Substitutions in a minibinder against a bacterial cyclase

The target is a bacterial cyclase.

Target sequence: MAEQTEGSILVEASAAEVMDVLTDYEAYPEWADVKSARVVERGEGGLARKVAFEVDVPVLGRAEYTLAYRYAPADAGMSWVSTEARGSVTNITGEYLLDELDGETTVTYRLAVELGVLLPGFVRTQGAKRVIENALEGLKRRVELG

Starting binder sequence: SLYAKRDRVAERMVELVNQYFETSNAHKRSGGKNAAQYEAELRRLYSETYALMREYARTPAQIAAQ

All structures, and all judgments of whether a substitution strengthens, weakens or preserves binding, are computed rather than measured.

Step 1. E22D, in the binder's first helix, gives higher predicted affinity and is kept. E22 only grazes target R130, whereas D22 forms a salt bridge with it, and binder N18 gains hydrogen bonds to the same arginine. The charge is unchanged, so the shorter side chain probably helps by placing its carboxylate better.

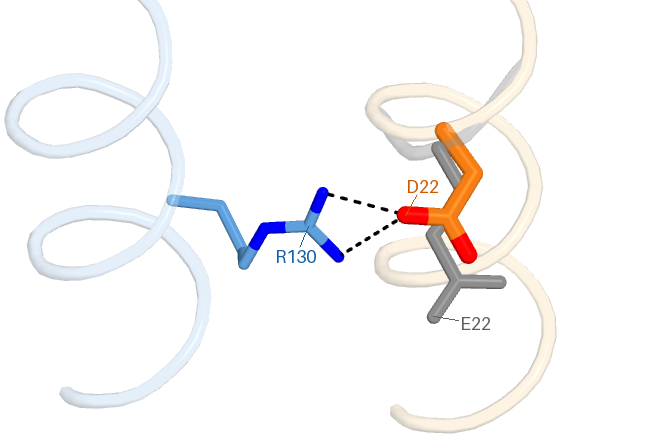
E22D beside target R130, with the old side chain in gray, the new one in orange and the target in blue. Dashes in these pictures mark polar contacts in a single prediction; the text counts only contacts that most of the models share.

Step 2. With M53L, in the second helix, predicted affinity is lower, and M53 stays. Methionine rests against target L119, and leucine reaches V59 and V117 as well. Elsewhere, however, binder M13, Y20 and F21 lose contact with target P120, V57 and D33, respectively, which may outweigh the local gain.

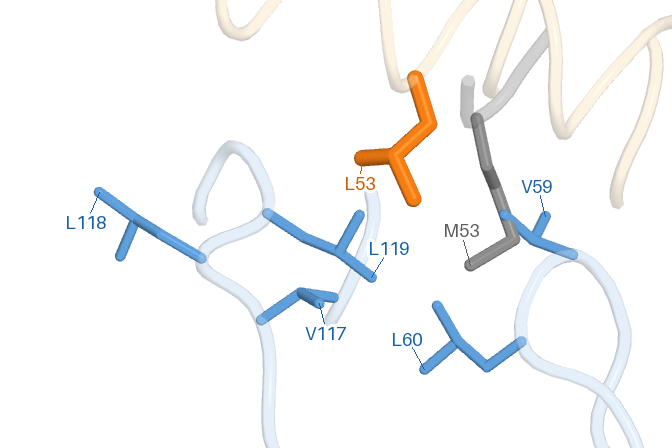
M53L with target V59, L60, V117, L118 and L119.

Step 3. V14L, in the first helix, raises predicted affinity and joins the best design so far. Leucine keeps valine's contacts with target F122 and V123 and extends to Q126, while binder V17 regains contact with target V59. The longer nonpolar side chain appears to cover this face of the target helix more fully.

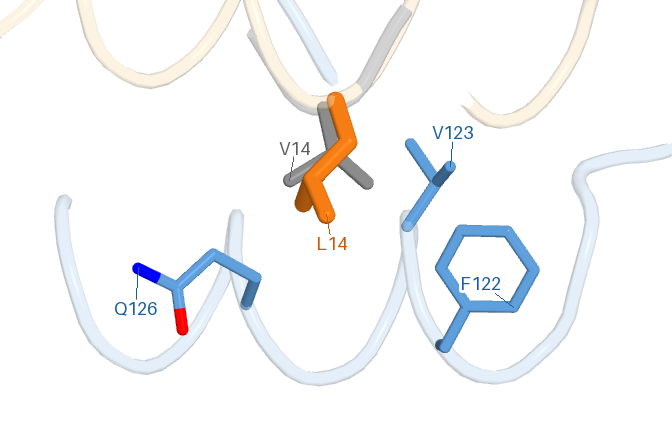
V14L with target F122, V123 and Q126.

Step 4. F21L, in the first helix, makes predicted affinity far lower and is discarded. The phenylalanine lies against target R130, V131 and N134, with a backbone hydrogen bond to N134. The leucine variant cannot be placed reliably on the target, so its contacts are unknown, but the result suggests that the broad ring anchors the binder.

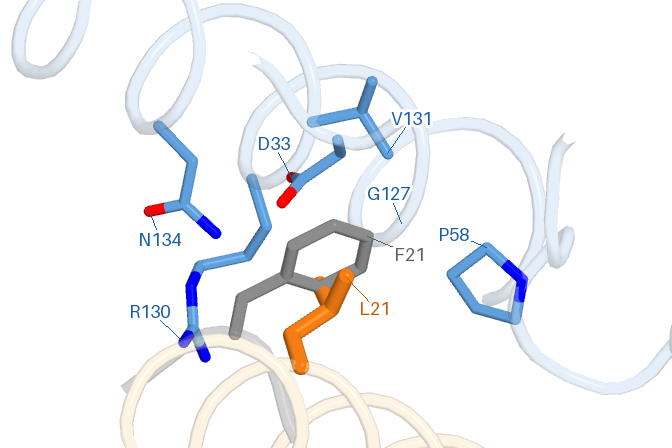
F21L with target D33, P58, R130, V131 and N134.

Step 5. M13I and Y20F, both in the first helix, together lower predicted affinity, and neither is kept. I13 retains methionine's contact with target V123 but loses P120, while F20 meets target V57 and P58 just as tyrosine does. The contacts point to position 13, although the pairing leaves the cause unsettled.

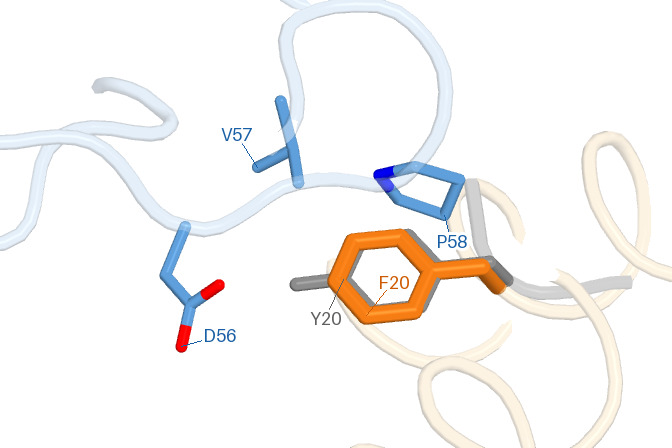
Y20F with target D56, V57 and P58.

Step 6. F21Y and K28R, in the first helix, leave predicted affinity about the same and are not adopted. Y21 keeps the contacts of phenylalanine and adds target P58. K28 lies against target W31 and A32; R28 stays on W31 and forms a salt bridge with D33, but also approaches the positively charged target R141. Attraction and repulsion may cancel.

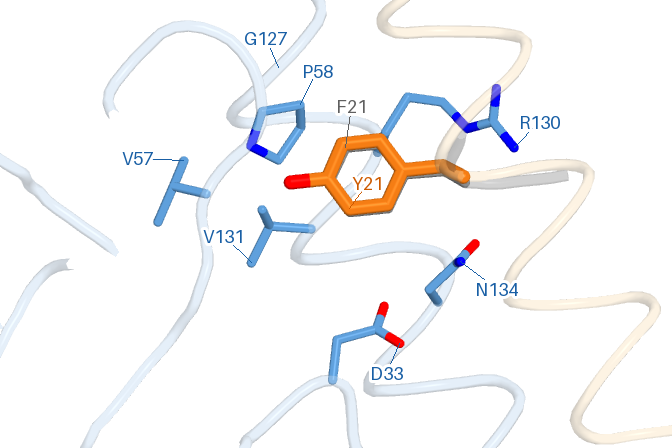
F21Y with target D33, P58, R130, V131 and N134.

Step 7. With M13V alone, predicted affinity is far lower, so methionine remains. M13 spans target P120 and V123, whereas valine scarcely reaches V123. Binder L14 also loses target V123, and binder N18 loses its hydrogen bond to Q126. A short, branched side chain here seems to loosen the neighboring stretch of the interface too.

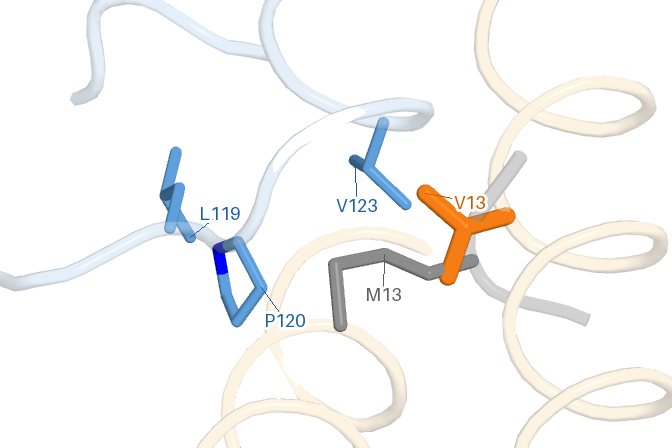
M13V with target L119, P120 and V123.

Step 8. N18K, in the first helix, lowers predicted affinity sharply and is rejected. Asparagine hydrogen-bonds to target Q126 and R130. Lysine loses those bonds and sets a positive charge beside R130, so lost polar pairing and added repulsion probably both contribute.

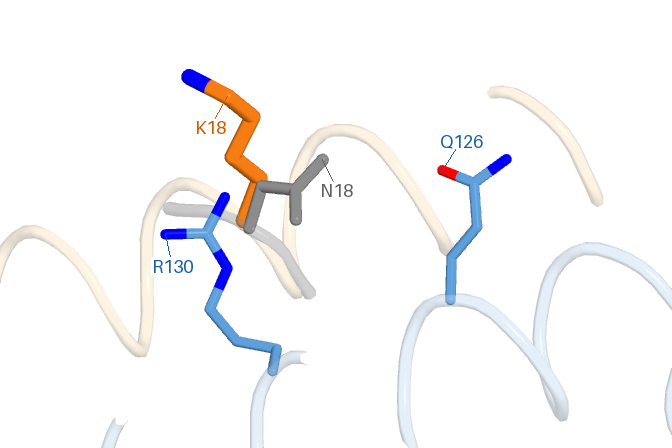
N18K with target Q126 and R130.

Step 9. Combining M13Y with Y20H gives lower predicted affinity, and both are dropped. Y13 keeps target V123 but exchanges P120 for V59 and L119. H20 keeps target P58, leaves V57 and hydrogen-bonds to the V59 backbone. The binder shifts, and its L14 loses target F122 and V123, a plausible cost that cannot be assigned to either substitution alone.

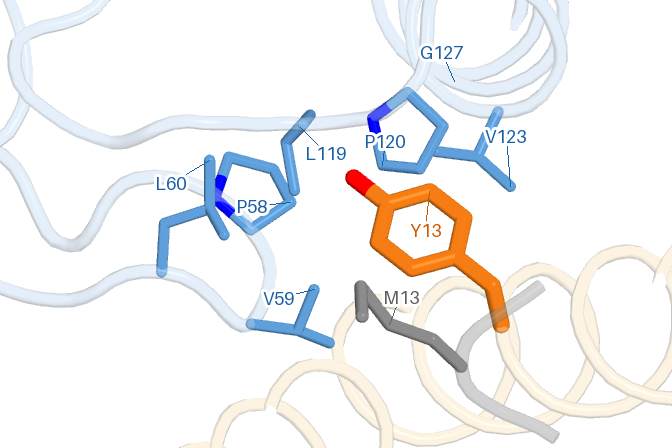
M13Y with target V59, L119, P120 and V123.

Step 10. For L14G with Y20F, predicted affinity is far lower, and the best design so far stands. Glycine makes a backbone hydrogen bond to target Q126 but has no side chain to replace leucine's packing on F122, V123 and Q126. F20 holds target P58 and loses V57. Glycine, which also tends to destabilize helices, is the likelier cause.

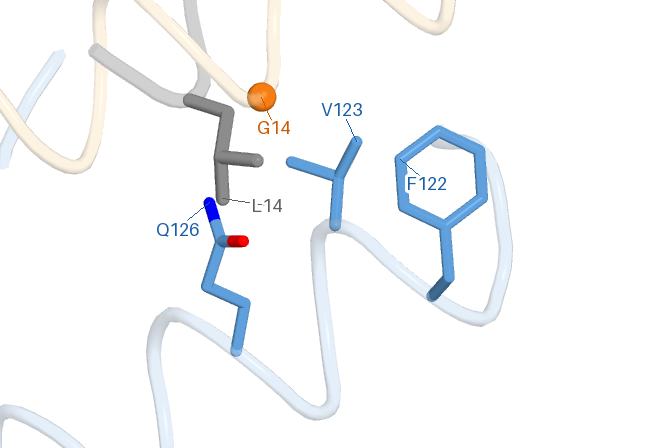
L14G with target F122, V123 and Q126.

Step 11. E11N and F21Y, in the first helix, yield higher predicted affinity, and both are carried forward. N11 has less contact with target F122 than glutamate does. Y21 adds target P58 to the ring's contacts, and binder T49 gains a hydrogen bond to the target V59 backbone. Those gains also appear in step 6 without benefit, so the difference may lie in including E11N or omitting K28R.

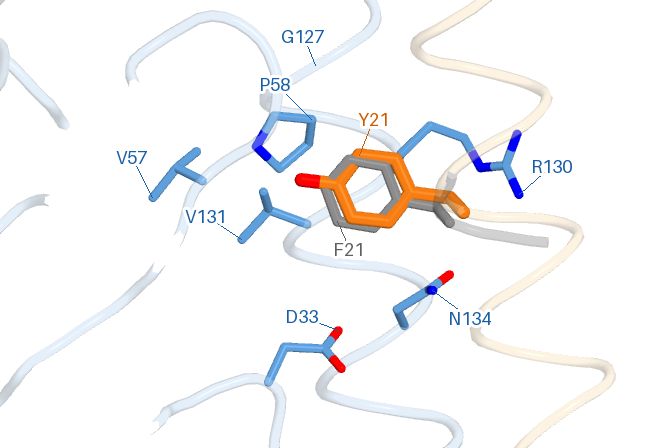
F21Y with target V57, P58, R130, V131 and N134.

Step 12. Y50R, in the second helix, lowers predicted affinity and is set aside. Tyrosine lies on target L60 and G61; arginine keeps G61, leaves L60 and hydrogen-bonds to the P58 backbone. Binder M13 and Y21 lose target V59 and P58, respectively, so the new bond may not repay the lost packing in this design.

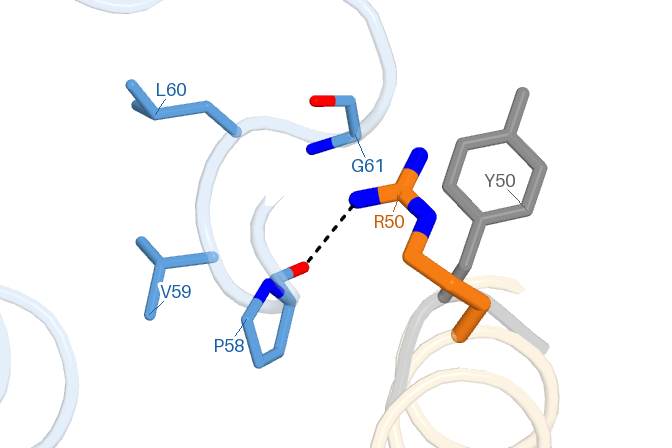
Y50R with target P58, V59, L60 and G61.

Step 13. With Y46T and P60V, in the second helix, predicted affinity is higher, and both are kept. Y46 touches target D56, V57 and G61 and bonds to the R62 backbone, whereas the smaller T46 sits against V59. Binder M53 gains target L60. Binder V60 contacts target L118 as proline does. Less bulk at position 46 may let the target loop settle, and removing proline may favor the helix, but neither effect is isolated.

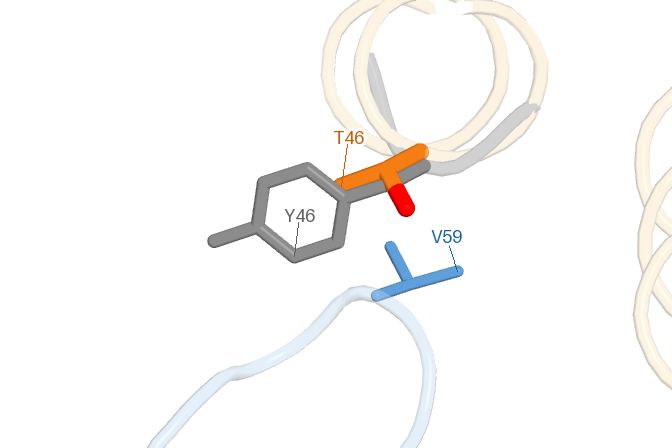
Y46T beside target V59, with the old binder laid onto the new pose.

Step 14. M13L with Y21V results in lower predicted affinity, and neither is retained. L13 touches target P120 and V123 as methionine does. V21 keeps target P58 and R130 but loses V131. Removal of the ring is the more evident cost, in line with step 4, though M13L may contribute.

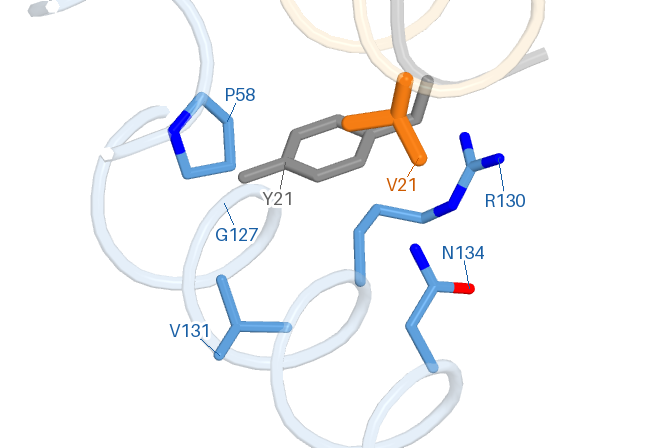
Y21V with target P58, R130, V131 and N134.

Step 15. Y20H and M53G make predicted affinity far lower and are discarded. H20 keeps target P58 and adds packing and a backbone hydrogen bond at V59. G53, however, loses methionine's whole nonpolar patch of target V59, L60, V117 and L119, and binder Y56 parts from L119. Leaving that patch uncovered probably dominates the result.

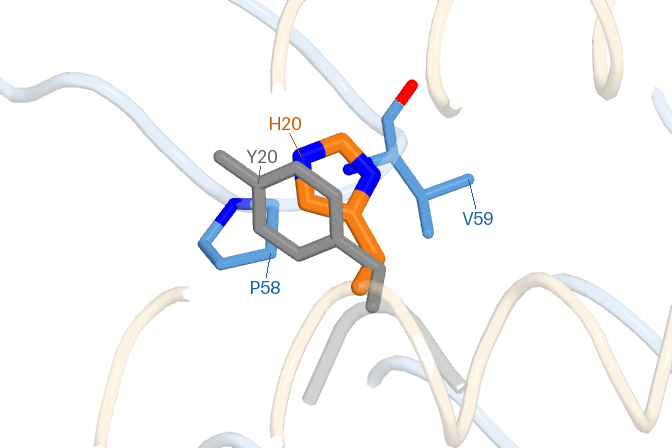
Y20H with target P58 and V59.

Step 16. Y50R and M53I give higher predicted affinity and enter the best design so far. Y50 now only brushes target V59, whereas R50 lies against it and hydrogen-bonds to its backbone. I53 keeps target V117 and L119 while giving up V59 and L60, and binder Y20 gains V59. Arginine displaces less tyrosine packing than in step 12, which may explain the different outcome, although M53I could also be responsible.

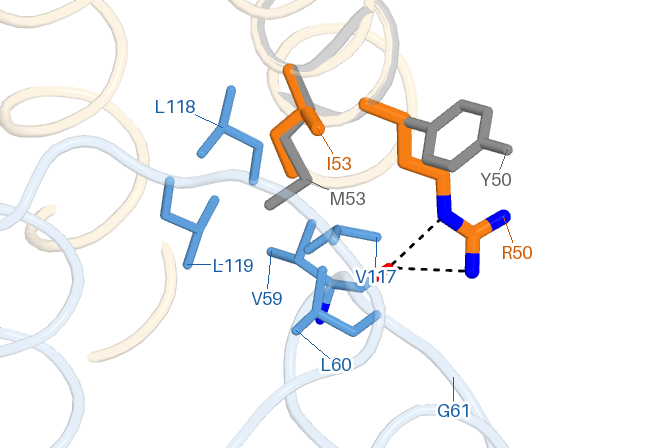
M53I and Y50R with target V59, L60, G61, V117 and L119.

Step 17. With Y21Q and R50Q, predicted affinity is lower, and both are rejected. Q21 keeps target R130 but loses P58, and Q50 keeps the bond to the target V59 backbone without arginine's packing. The salt bridge from binder D22 to target R130 also disappears. Glutamine appears to supply too little packing surface at one or both positions.

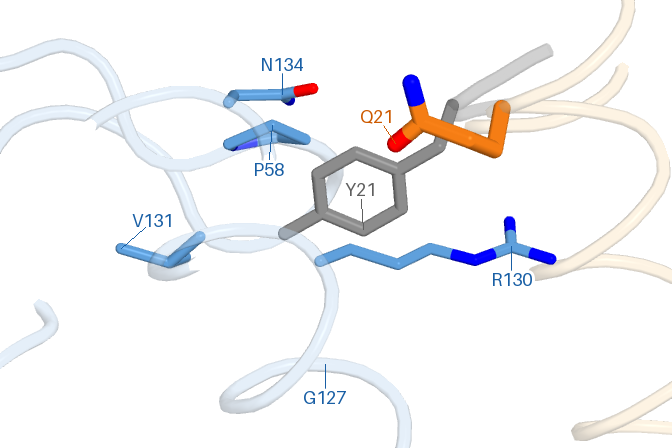
Y21Q with target P58, R130, V131 and N134.

The best design overall is that of step 16, whose predicted affinity is far higher than that of the start and whose interface is modelled with confidence. It carries E11N, V14L, F21Y, E22D, Y46T, Y50R, M53I and P60V.

Final binder sequence: SLYAKRDRVANRMLELVNQYYDTSNAHKRSGGKNAAQYEAELRRLTSETRALIREYARTVAQIAAQ

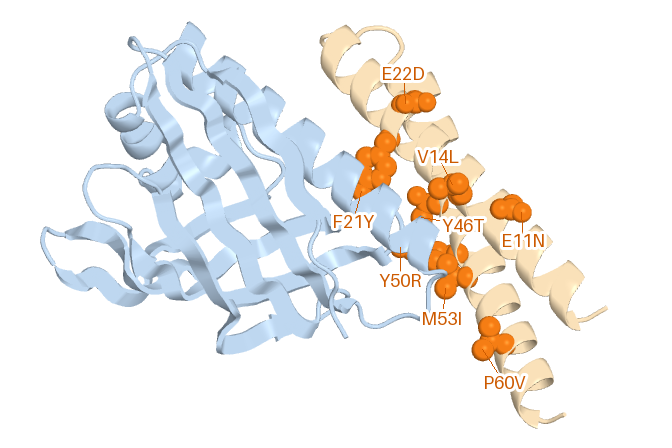
The final complex, with the target in pale blue, the binder in pale orange and side chains that differ from the start as orange spheres.

In the binder's first helix, the predictions favor long nonpolar side chains, M13 and L14, over target P120, F122 and V123, and an aromatic ring at position 21 against target P58 and R130. Around target R130 they favor polar partners: a neutral amide at binder position 18, which also bonds to target Q126, and a short carboxylate at position 22.

In the second helix, they favor a nonpolar side chain at position 53 on target V117 and L119, with binder Y56 and V60 covering the adjoining loop. Shape seems to matter at 53, since methionine and isoleucine both appear in favored designs while leucine lowers predicted affinity. Target V59 is surrounded by binder Y20, T46, T49 and R50, though the arginine is favored only in a design that also has T46, I53 and V60.

The predictions weigh most heavily against valine at binder position 13, lysine at 18, leucine in place of the ring at 21, and variants with glycine at 14 or 53. Every variant that replaces M13 or removes the ring at 21 has lower predicted affinity, and a new hydrogen bond often fails to compensate when established packing is lost.